Client: An arginine on one of the target's helices, near a strand bearing a glutamate, marks the site on this bacterial cytidine deaminase. My binder is a nanobody, numbered sequentially along its chain.

Target: MTSAELIKSGQERLIESATQAINSAYAPYSQFKVGAAVLTSTGEIFAGCNVENASYGLSMCAERNAIANAIIGSAQDTITIKAIAVANSHNVSCSPCGACRQVIWEFGQNAQVIFRGNQGWQTSTIKDLLPEGFSL

Starting nanobody: QVQLQESGGGLVQAGGSLRLSCAASGTIDSKILTGWYRQAPGKQREWVAGIYVDGETFYADFVKGRFTISRDNAKNTVFLQMNSLKPEDTAVYYCNRRSFNEPAYYAPWGKGTQVTVSS

Backbone model:
Amino acid sequence: MTSAELIKSGQERLIESATQAINSAYAPYSQFKVGAAVLTSTGEIFAGCNVENASYGLSMCAERNAIANAIIGSAQDTITIKAIAVANSHNVSCSPCGACRQVIWEFGQNAQVIFRGNQGWQTSTIKDLLPEGFSL
Amino acid sequence: QVQLQESGGGLVQAGGSLRLSCAASGTIDSKILTGWYRQAPGKQREWVAGIYVDGETFYADFVKGRFTISRDNAKNTVFLQMNSLKPEDTAVYYCNRRSFNEPAYYAPWGKGTQVTVSS
């Protein structure tokens, strides 16, 4: 079984968690609810949802909140993201924004990213989504 | 509810092997992640390995290649095969189980099973 085939087996768990997190979202201004879930190297899954603010620059994306939950909850002091799924309330094509791509990169340069595309769920890598990612 | 019983520990010389068991009772579904943890005297408990009921496995870097986690679906038992044991593997080993959707959370720990590796 390849790494991609193994991730697909766990992909249903991750997508389910991201989808359920939509229900917790706070999105009164856009009515666009987003859920995200991260799979860490320990096999743990942590979810997050978007939290909007009247000042849109202060809004928090689901991906960042999922990663923050992973940091707090992880069995290890540092986390490595193996995969992240992002779902939305409208089931429309939507990939992570550039800022969230860089945040994912920070914790997993080999992370798989699962999101809604035009033909359903798509899987990409963070390297493909952010080919010039920053590393220090 | 679900009760977990660790067993298989003991005294072994460096380079030896042990097989730990985590037996469970109660209902188990495909969303359950079973983890092995260990705690040496004076140190924090640390994660060792994990396995889902569908067989997907995860390992901490320090035990990769030496330990193998596995599952006997018929007996609802998870095993940790520990090979090439070192004195620094000396610890009490614990298992626990949780759904993948539950955040990491403090849970009551049992007595565990002692592993002692002599030099």
């Amino acid at each position: 079984m390849t790494s991609a085939e193994l991730i697909k087996s766990g992909q249903e768990r991750l997508i389910e968690s991201a989808t359920q997190a939509i229900n917790s979202a706070y999105a009164p201004y856009s009515q666009f609810k987003v859920g995200a879930a991260v799979l860490t190297s320990t096999g743990e899954i942590f979810a997050g949802c978007n939290v909007e603010n009247a000042s849109y620059g202060l809004s928090m994306c689901a991906e960042r909140n999922a990663i923050a939950n992973a940091i707090i909850g992880s069995a290890q002091d540092t986390i490595t993201i193996k995969a992240i799924a992002v779902a939305n309330s409208h089931n429309v094509s939507c990939s992570p924004c550039g800022a969230c791509r860089q945040v994912i990169w920070e914790f997993g340069q080999n992370a798989q990213v699962i999101f809604r595309g035009n033909q359903g769920w798509q899987t990409s890598t963070i390297k493909d989504l952010l080919p010039e990612g920053f590393s220090l | 509810q679900v009760q977990l019983q660790e067993s298989g520990g003991g005294l072994v010389q460096a380079g030896g092997s042990l097989r730990l068991s985590c037996a469970a009772s109660g209902t188990i579904d495909s969303k359950i992640l079973t983890g092995w943890y260990r705690q040496a005297p004076g140190k924090q408990r640390e994660w060792v390995a994990g396995i889902y009921v569908d067989g997907e496995t995860f390992y901490a870097d320090f035990v990769k290649g030496r330990f193998t986690i596995s599952r006997d679906n018929a007996k609802n038992t998870v095993f940790l095969q520990m090979n090439s044991l070192k004195p620094e593997d000396t610890a009490v080993y614990y298992c626990n189980r949780r759904s993948f959707n539950e955040p990491a959370y403090y849970a009551p720990w049992g007595k565990g099973t002692q592993v002692t590796v002599s030099s």

Where do they meet?

Consultant: Every structure and binding effect here is a computational judgment, not a measurement. The nanobody's CDR2 loop surrounds that arginine, the target's Arg13, while CDR1 and CDR3 meet the glutamate, Glu44. We compare each design with the best design so far.

Client: Does the Leu33Lys variant, in CDR1, lose affinity for the target?

Consultant: Yes, the predicted loss is large. Leu33 rests against the target's Glu44. Lysine might seem a natural partner for that acid, but the complex no longer has a reliable arrangement. Nonpolar contact may matter more here than charge.

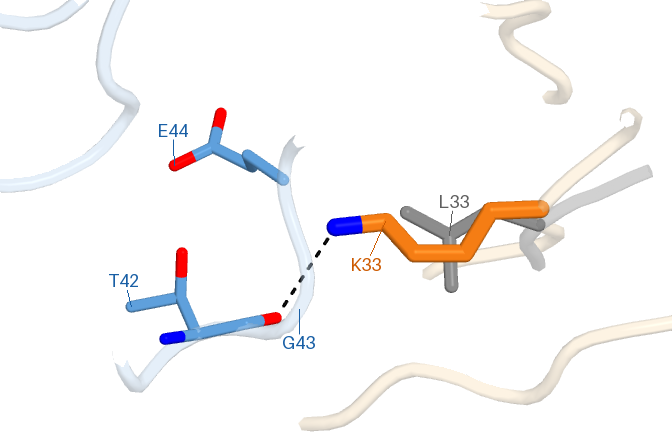
Leu33Lys beside the target's Thr42, Gly43 and Glu44, with the old side chain gray, the new one orange and target residues blue. Dashes in these pictures mark polar contacts in a single prediction; some don't hold up in repeat predictions, and the text doesn't count them.

Client: Does Tyr52Thr with Phe58Thr, both in CDR2, improve binding?

Consultant: No, it is a major predicted regression. Tyr52 lies against the target's Arg13 and hydrogen-bonds to the Gly43 backbone, while Phe58 covers Thr42, Gly43 and Lys82. The threonines yield no dependable complex, probably for lack of reach, though we cannot apportion the blame.

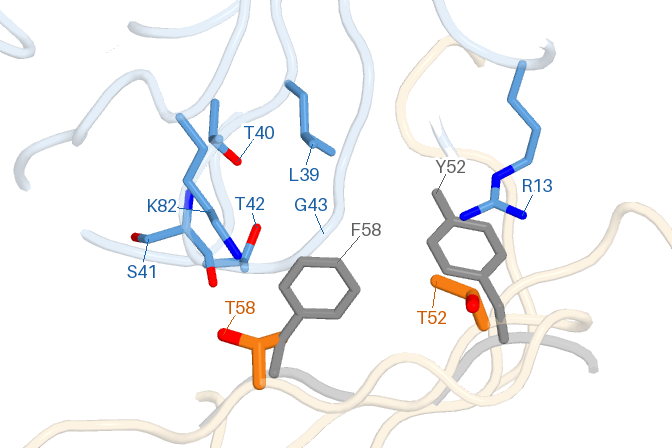
Tyr52Thr and Phe58Thr on the earlier pose, near the target's Arg13, Thr42, Gly43 and Lys82.

Client: Should Arg98Tyr, in CDR3, be considered a downgrade?

Consultant: Yes, a steep one in the prediction. Arg98 forms a salt bridge with the target's Glu44. Neutral tyrosine cannot supply that pairing, which may be why its placement on the target is uncertain.

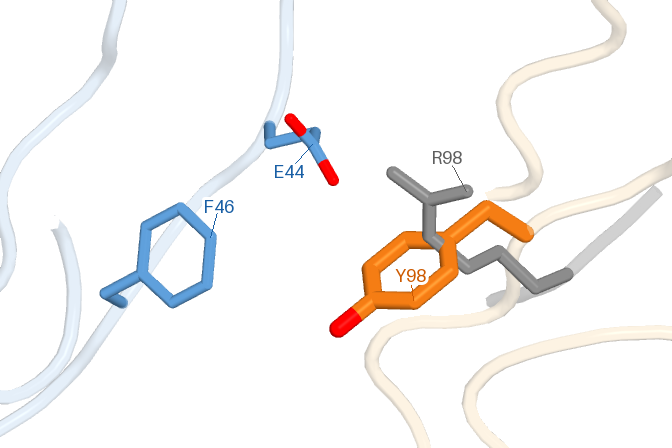
Arg98Tyr on the earlier pose, beside the target's Glu44 and Phe46.

Client: True or false: Arg98Glu would outperform the best design so far.

Consultant: False, it is expected to underperform badly. An acid replaces the partner of the target's Glu44, presumably turning attraction into repulsion, and no trustworthy binding mode emerges.

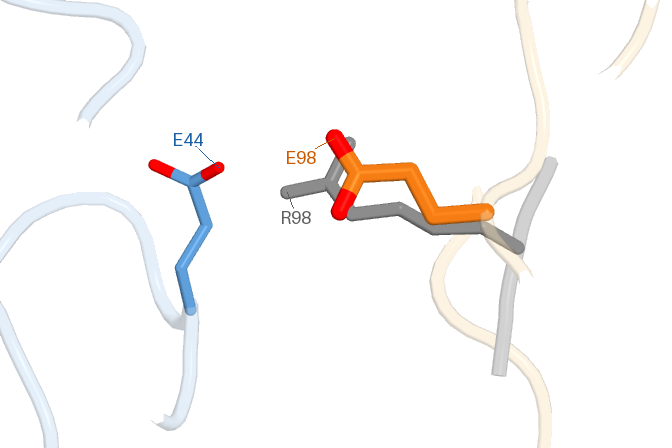
Arg98Glu on the earlier pose, beside the target's Glu44.

Client: Is the Tyr52Ser variant a weaker or stronger partner?

Consultant: Much weaker, by prediction, with no settled complex. Serine keeps a hydroxyl but is probably too short to reach the target's Gly43 backbone, and it has no ring to lay against Arg13. Shrinking this position is costly even with Phe58 intact.

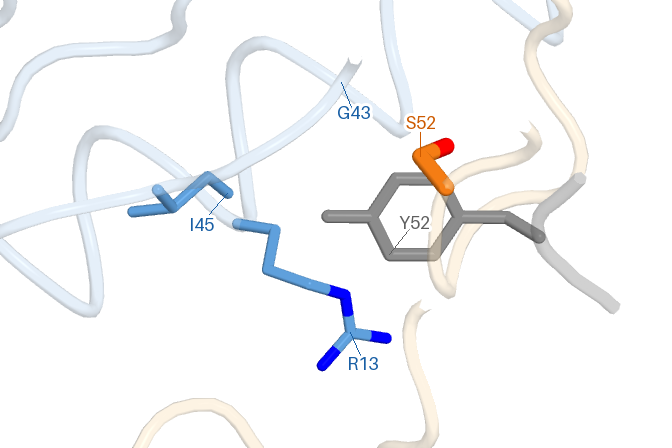
Tyr52Ser near the target's Arg13, Gly43 and Ile45.

Client: With Arg98Trp, is binding tightened or loosened?

Consultant: Greatly loosened, by the look of the prediction, and the docking is unresolved. Tryptophan offers bulk but no salt bridge to the target's Glu44. Every replacement tried here removes the positive charge, which suggests the charge is what counts.

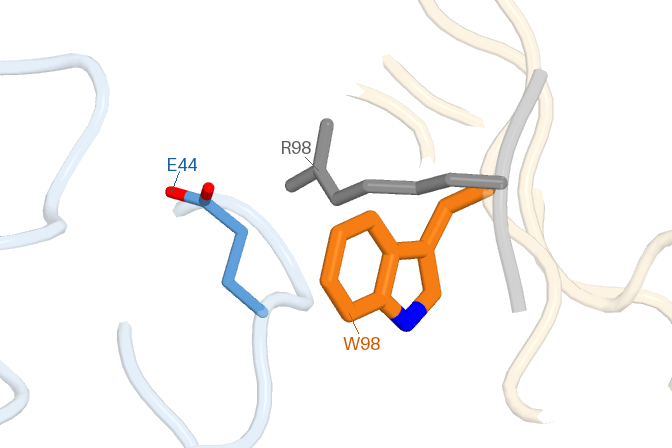
Arg98Trp on the earlier pose, beside the target's Glu44.

Client: Does Asp54Val with Phe58His, both in CDR2, lose affinity?

Consultant: Yes, predicted affinity falls sharply. Valine cannot keep Asp54's salt bridge to the target's Arg13, and histidine puts a smaller, more polar ring against Thr42, Gly43 and Lys82. Either could account for the lack of a credible complex.

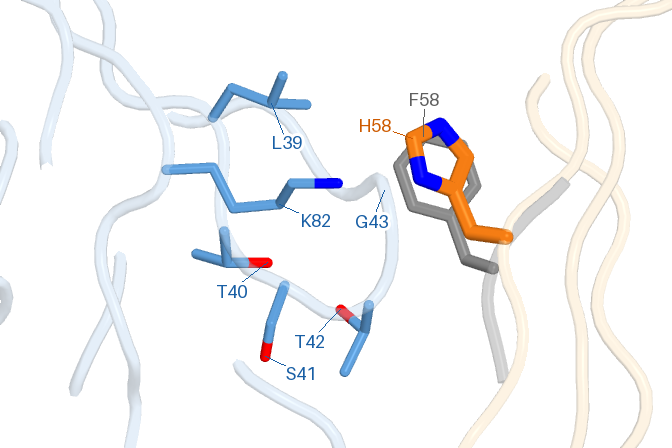
Phe58His near the target's Thr42, Gly43 and Lys82.

Client: Does Tyr52Glu with Asp54Gly represent an improvement?

Consultant: No, a large computed regression, without a reliable fit. The binder gives up both the ring and an acid that meet the target's Arg13. The new glutamate apparently cannot compensate, though the effects are not separated.

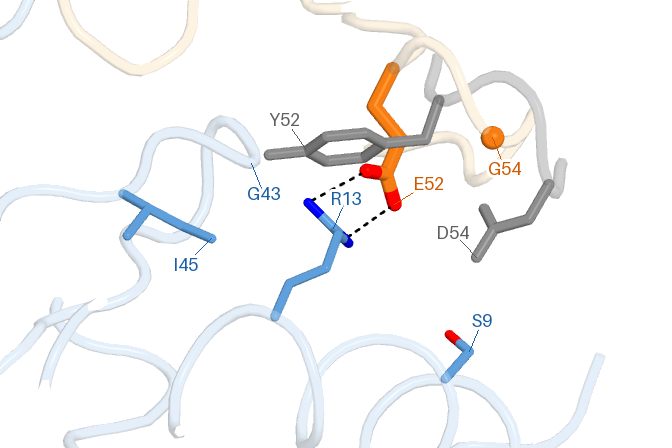
Tyr52Glu and Asp54Gly near the target's Ser9, Arg13 and Gly43.

Client: Would you count Leu33Gly as a downgrade?

Consultant: Yes, a severe predicted downgrade. Glycine leaves no side chain against the target's Glu44, and the nanobody finds no definite seat. Together with the lysine result, this suggests a need for nonpolar bulk.

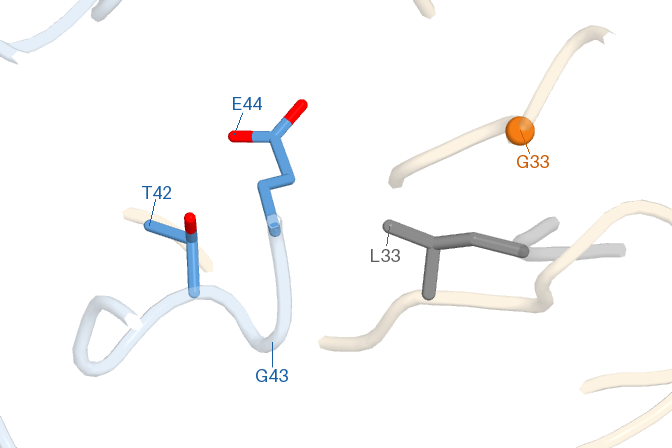
Leu33Gly beside the target's Thr42, Gly43 and Glu44.

Client: True or false: Ser30Arg, in CDR1, would outperform the best design so far.

Consultant: True, it is predicted to, so we carry it forward. Ser30 only grazes the target's Arg13, and the arginine has no lasting contact, so local contacts do not explain the gain. Elsewhere, the binder's Gln44, Asn101 and Ala104 gain hydrogen bonds to the target's Asp77, Ala47 and Gly73, respectively. Its Lys31 loses a salt bridge to Glu16, and Trp47 leaves Ala75.

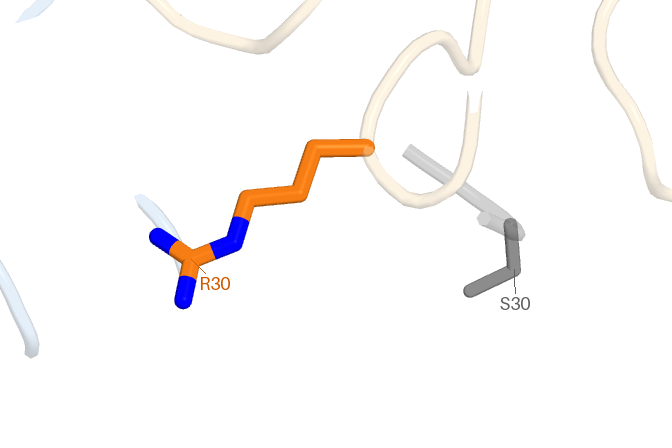
Ser30Arg with the old binder laid onto the new pose and no target residue near enough to draw.

Client: Does adding Lys31Phe, next door, make a weaker or stronger partner?

Consultant: Stronger, it appears from the prediction, and we keep it. Lys31 now has no consistent contact, whereas phenylalanine lies against the target's Arg13 and Glu16, whose aliphatic stems plausibly suit a ring. The binder's Arg30 also gains a salt bridge to Glu16, and Leu33 reaches Gly43, although Trp109 leaves Ala75.

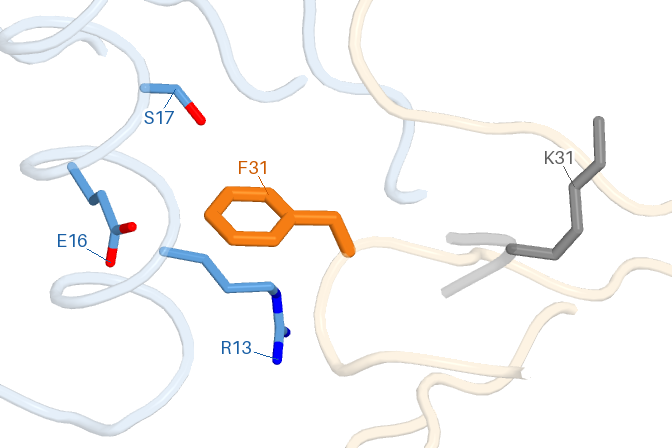
Lys31Phe with the old binder laid onto the new pose, near the target's Arg13, Glu16 and Ser17.

Client: With Phe31Trp, is binding tightened or loosened?

Consultant: The modelled binding is far looser. The nanobody docks differently, and tryptophan merely brushes the target's Leu6 instead of covering Arg13 and Glu16. The larger ring may not fit, so Phe31 stays.

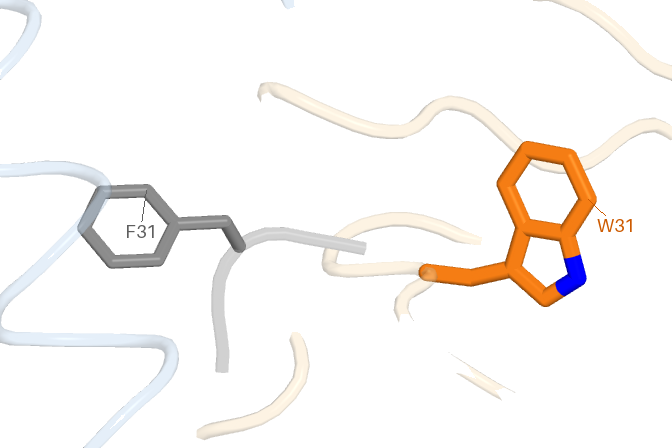
Phe31Trp with the old binder laid onto the new pose and no target residue near enough to draw.

Client: Does the Phe100Pro variant, in CDR3, lose affinity?

Consultant: No, it gains predicted affinity and becomes the best design so far. Phenylalanine touches the target's Ser17, Ile45 and Ala47, while proline keeps only Ile45, and the binder's Tyr37 leaves Ala75. Those losses do not explain the gain; perhaps proline stiffens the loop in a useful shape.

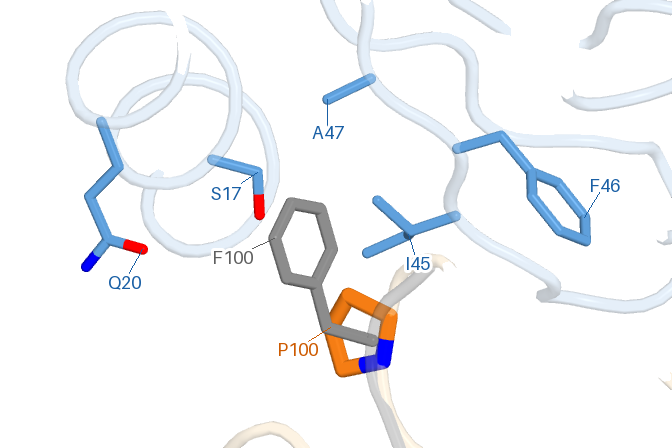
Phe100Pro near the target's Ser17, Ile45 and Ala47.

Client: Does Tyr52Trp improve on that design?

Consultant: No, it is a large predicted regression. The binder shifts, and tryptophan sits against the target's Leu39, Ser41, Gly43 and Lys82, hydrogen-bonding to the Ser41 backbone. Tyrosine's contact with Arg13 and its bond to Gly43 are gone. With smaller residues also faring poorly, tyrosine's particular reach and hydroxyl seem to matter.

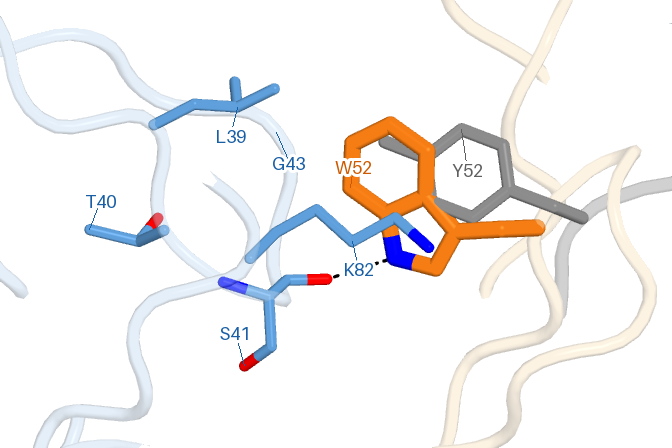
Tyr52Trp with the old binder laid onto the new pose, near the target's Leu39, Ser41, Gly43 and Lys82.

Client: Is Glu56Leu in CDR2, with Glu102Gln in CDR3, a downgrade?

Consultant: No, a predicted upgrade, and both mutations stay. Leucine trades a salt bridge with the target's Arg13 for glancing contact with Leu6, Gly10 and Arg13. Gln102, like the glutamate, only skims Phe46 and Gly73. The binder's Tyr37 regains Ala75, while Arg30 comes near the like-charged Arg13. These contacts offer no clear explanation, and neither mutation can be credited alone.

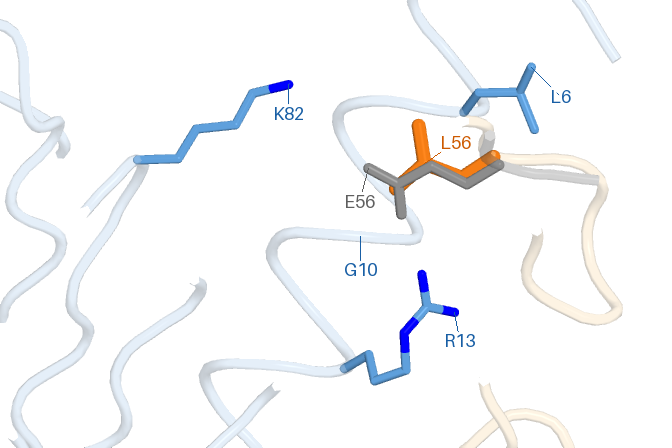
Glu56Leu near the target's Leu6, Gly10 and Arg13.

Client: True or false: Asn101His, in CDR3, would outperform the best design so far.

Consultant: False, it is expected to fall far short. Asn101 pairs backbone to backbone with the target's Ile45, nestles against Phe46 and Ala47, and hydrogen-bonds to Asn69 and the Ala47 backbone. Histidine bonds to Gln20 instead. The binder's Phe58 also loses Leu39 and Lys82, and Ala104 its bond to Gly73. The ring probably cannot fit where the compact amide does.

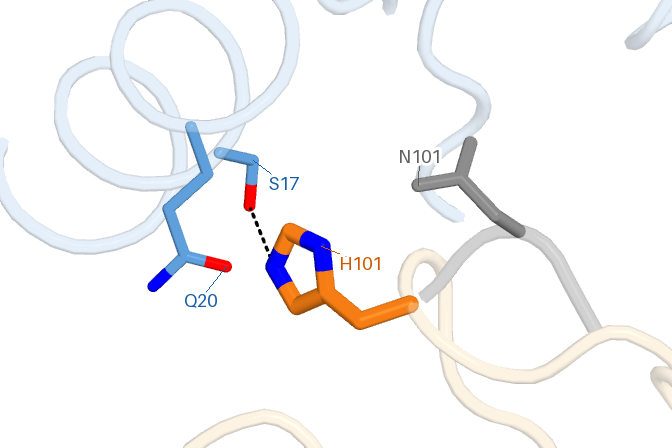
Asn101His with the old binder laid onto the new pose, near the target's Ser17 and Gln20.

Client: Which design is best overall?

Consultant: The one combining Ser30Arg, Lys31Phe, Glu56Leu, Phe100Pro and Glu102Gln. It is predicted to bind far better than the starting nanobody, with a confidently modelled interface.

Its sequence: QVQLQESGGGLVQAGGSLRLSCAASGTIDRFILTGWYRQAPGKQREWVAGIYVDGLTFYADFVKGRFTISRDNAKNTVFLQMNSLKPEDTAVYYCNRRSPNQPAYYAPWGKGTQVTVSS

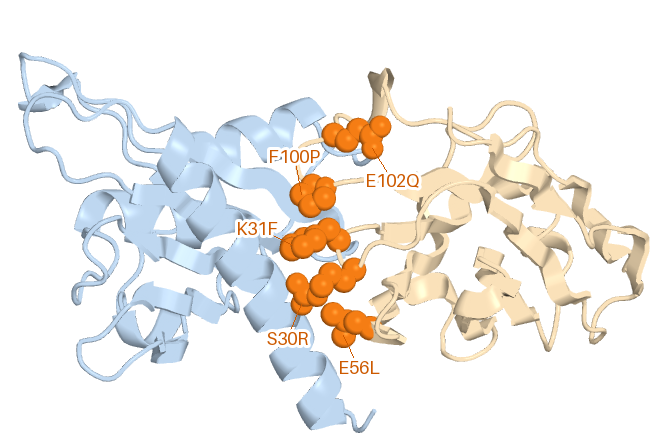
The whole final complex, with the target pale blue, the binder pale orange and side chains that differ from the start as orange spheres.

Client: What does this target want from a binder?

Consultant: Around the target's Arg13 and Glu16, the predictions favor phenylalanine at binder position 31 and tyrosine at 52, which also bonds to the Gly43 backbone. Arg30 pairs with Glu16 and Asp54 with Arg13, whereas the acid at 56 appears dispensable.

Along the target's strand, they favor nonpolar leucine at 33, a positive arginine at 98 facing Glu44, proline at 100 against Ile45, and a compact, hydrogen-bonding asparagine at 101. Phe58 covers Thr42, Gly43 and Lys82 and looks worth keeping, though it and Asp54 change only alongside other mutations.

They argue against shrinking 52, putting lysine or glycine at 33, removing the charge at 98, and introducing larger rings, whether tryptophan at 31 or 52 or histidine at 101.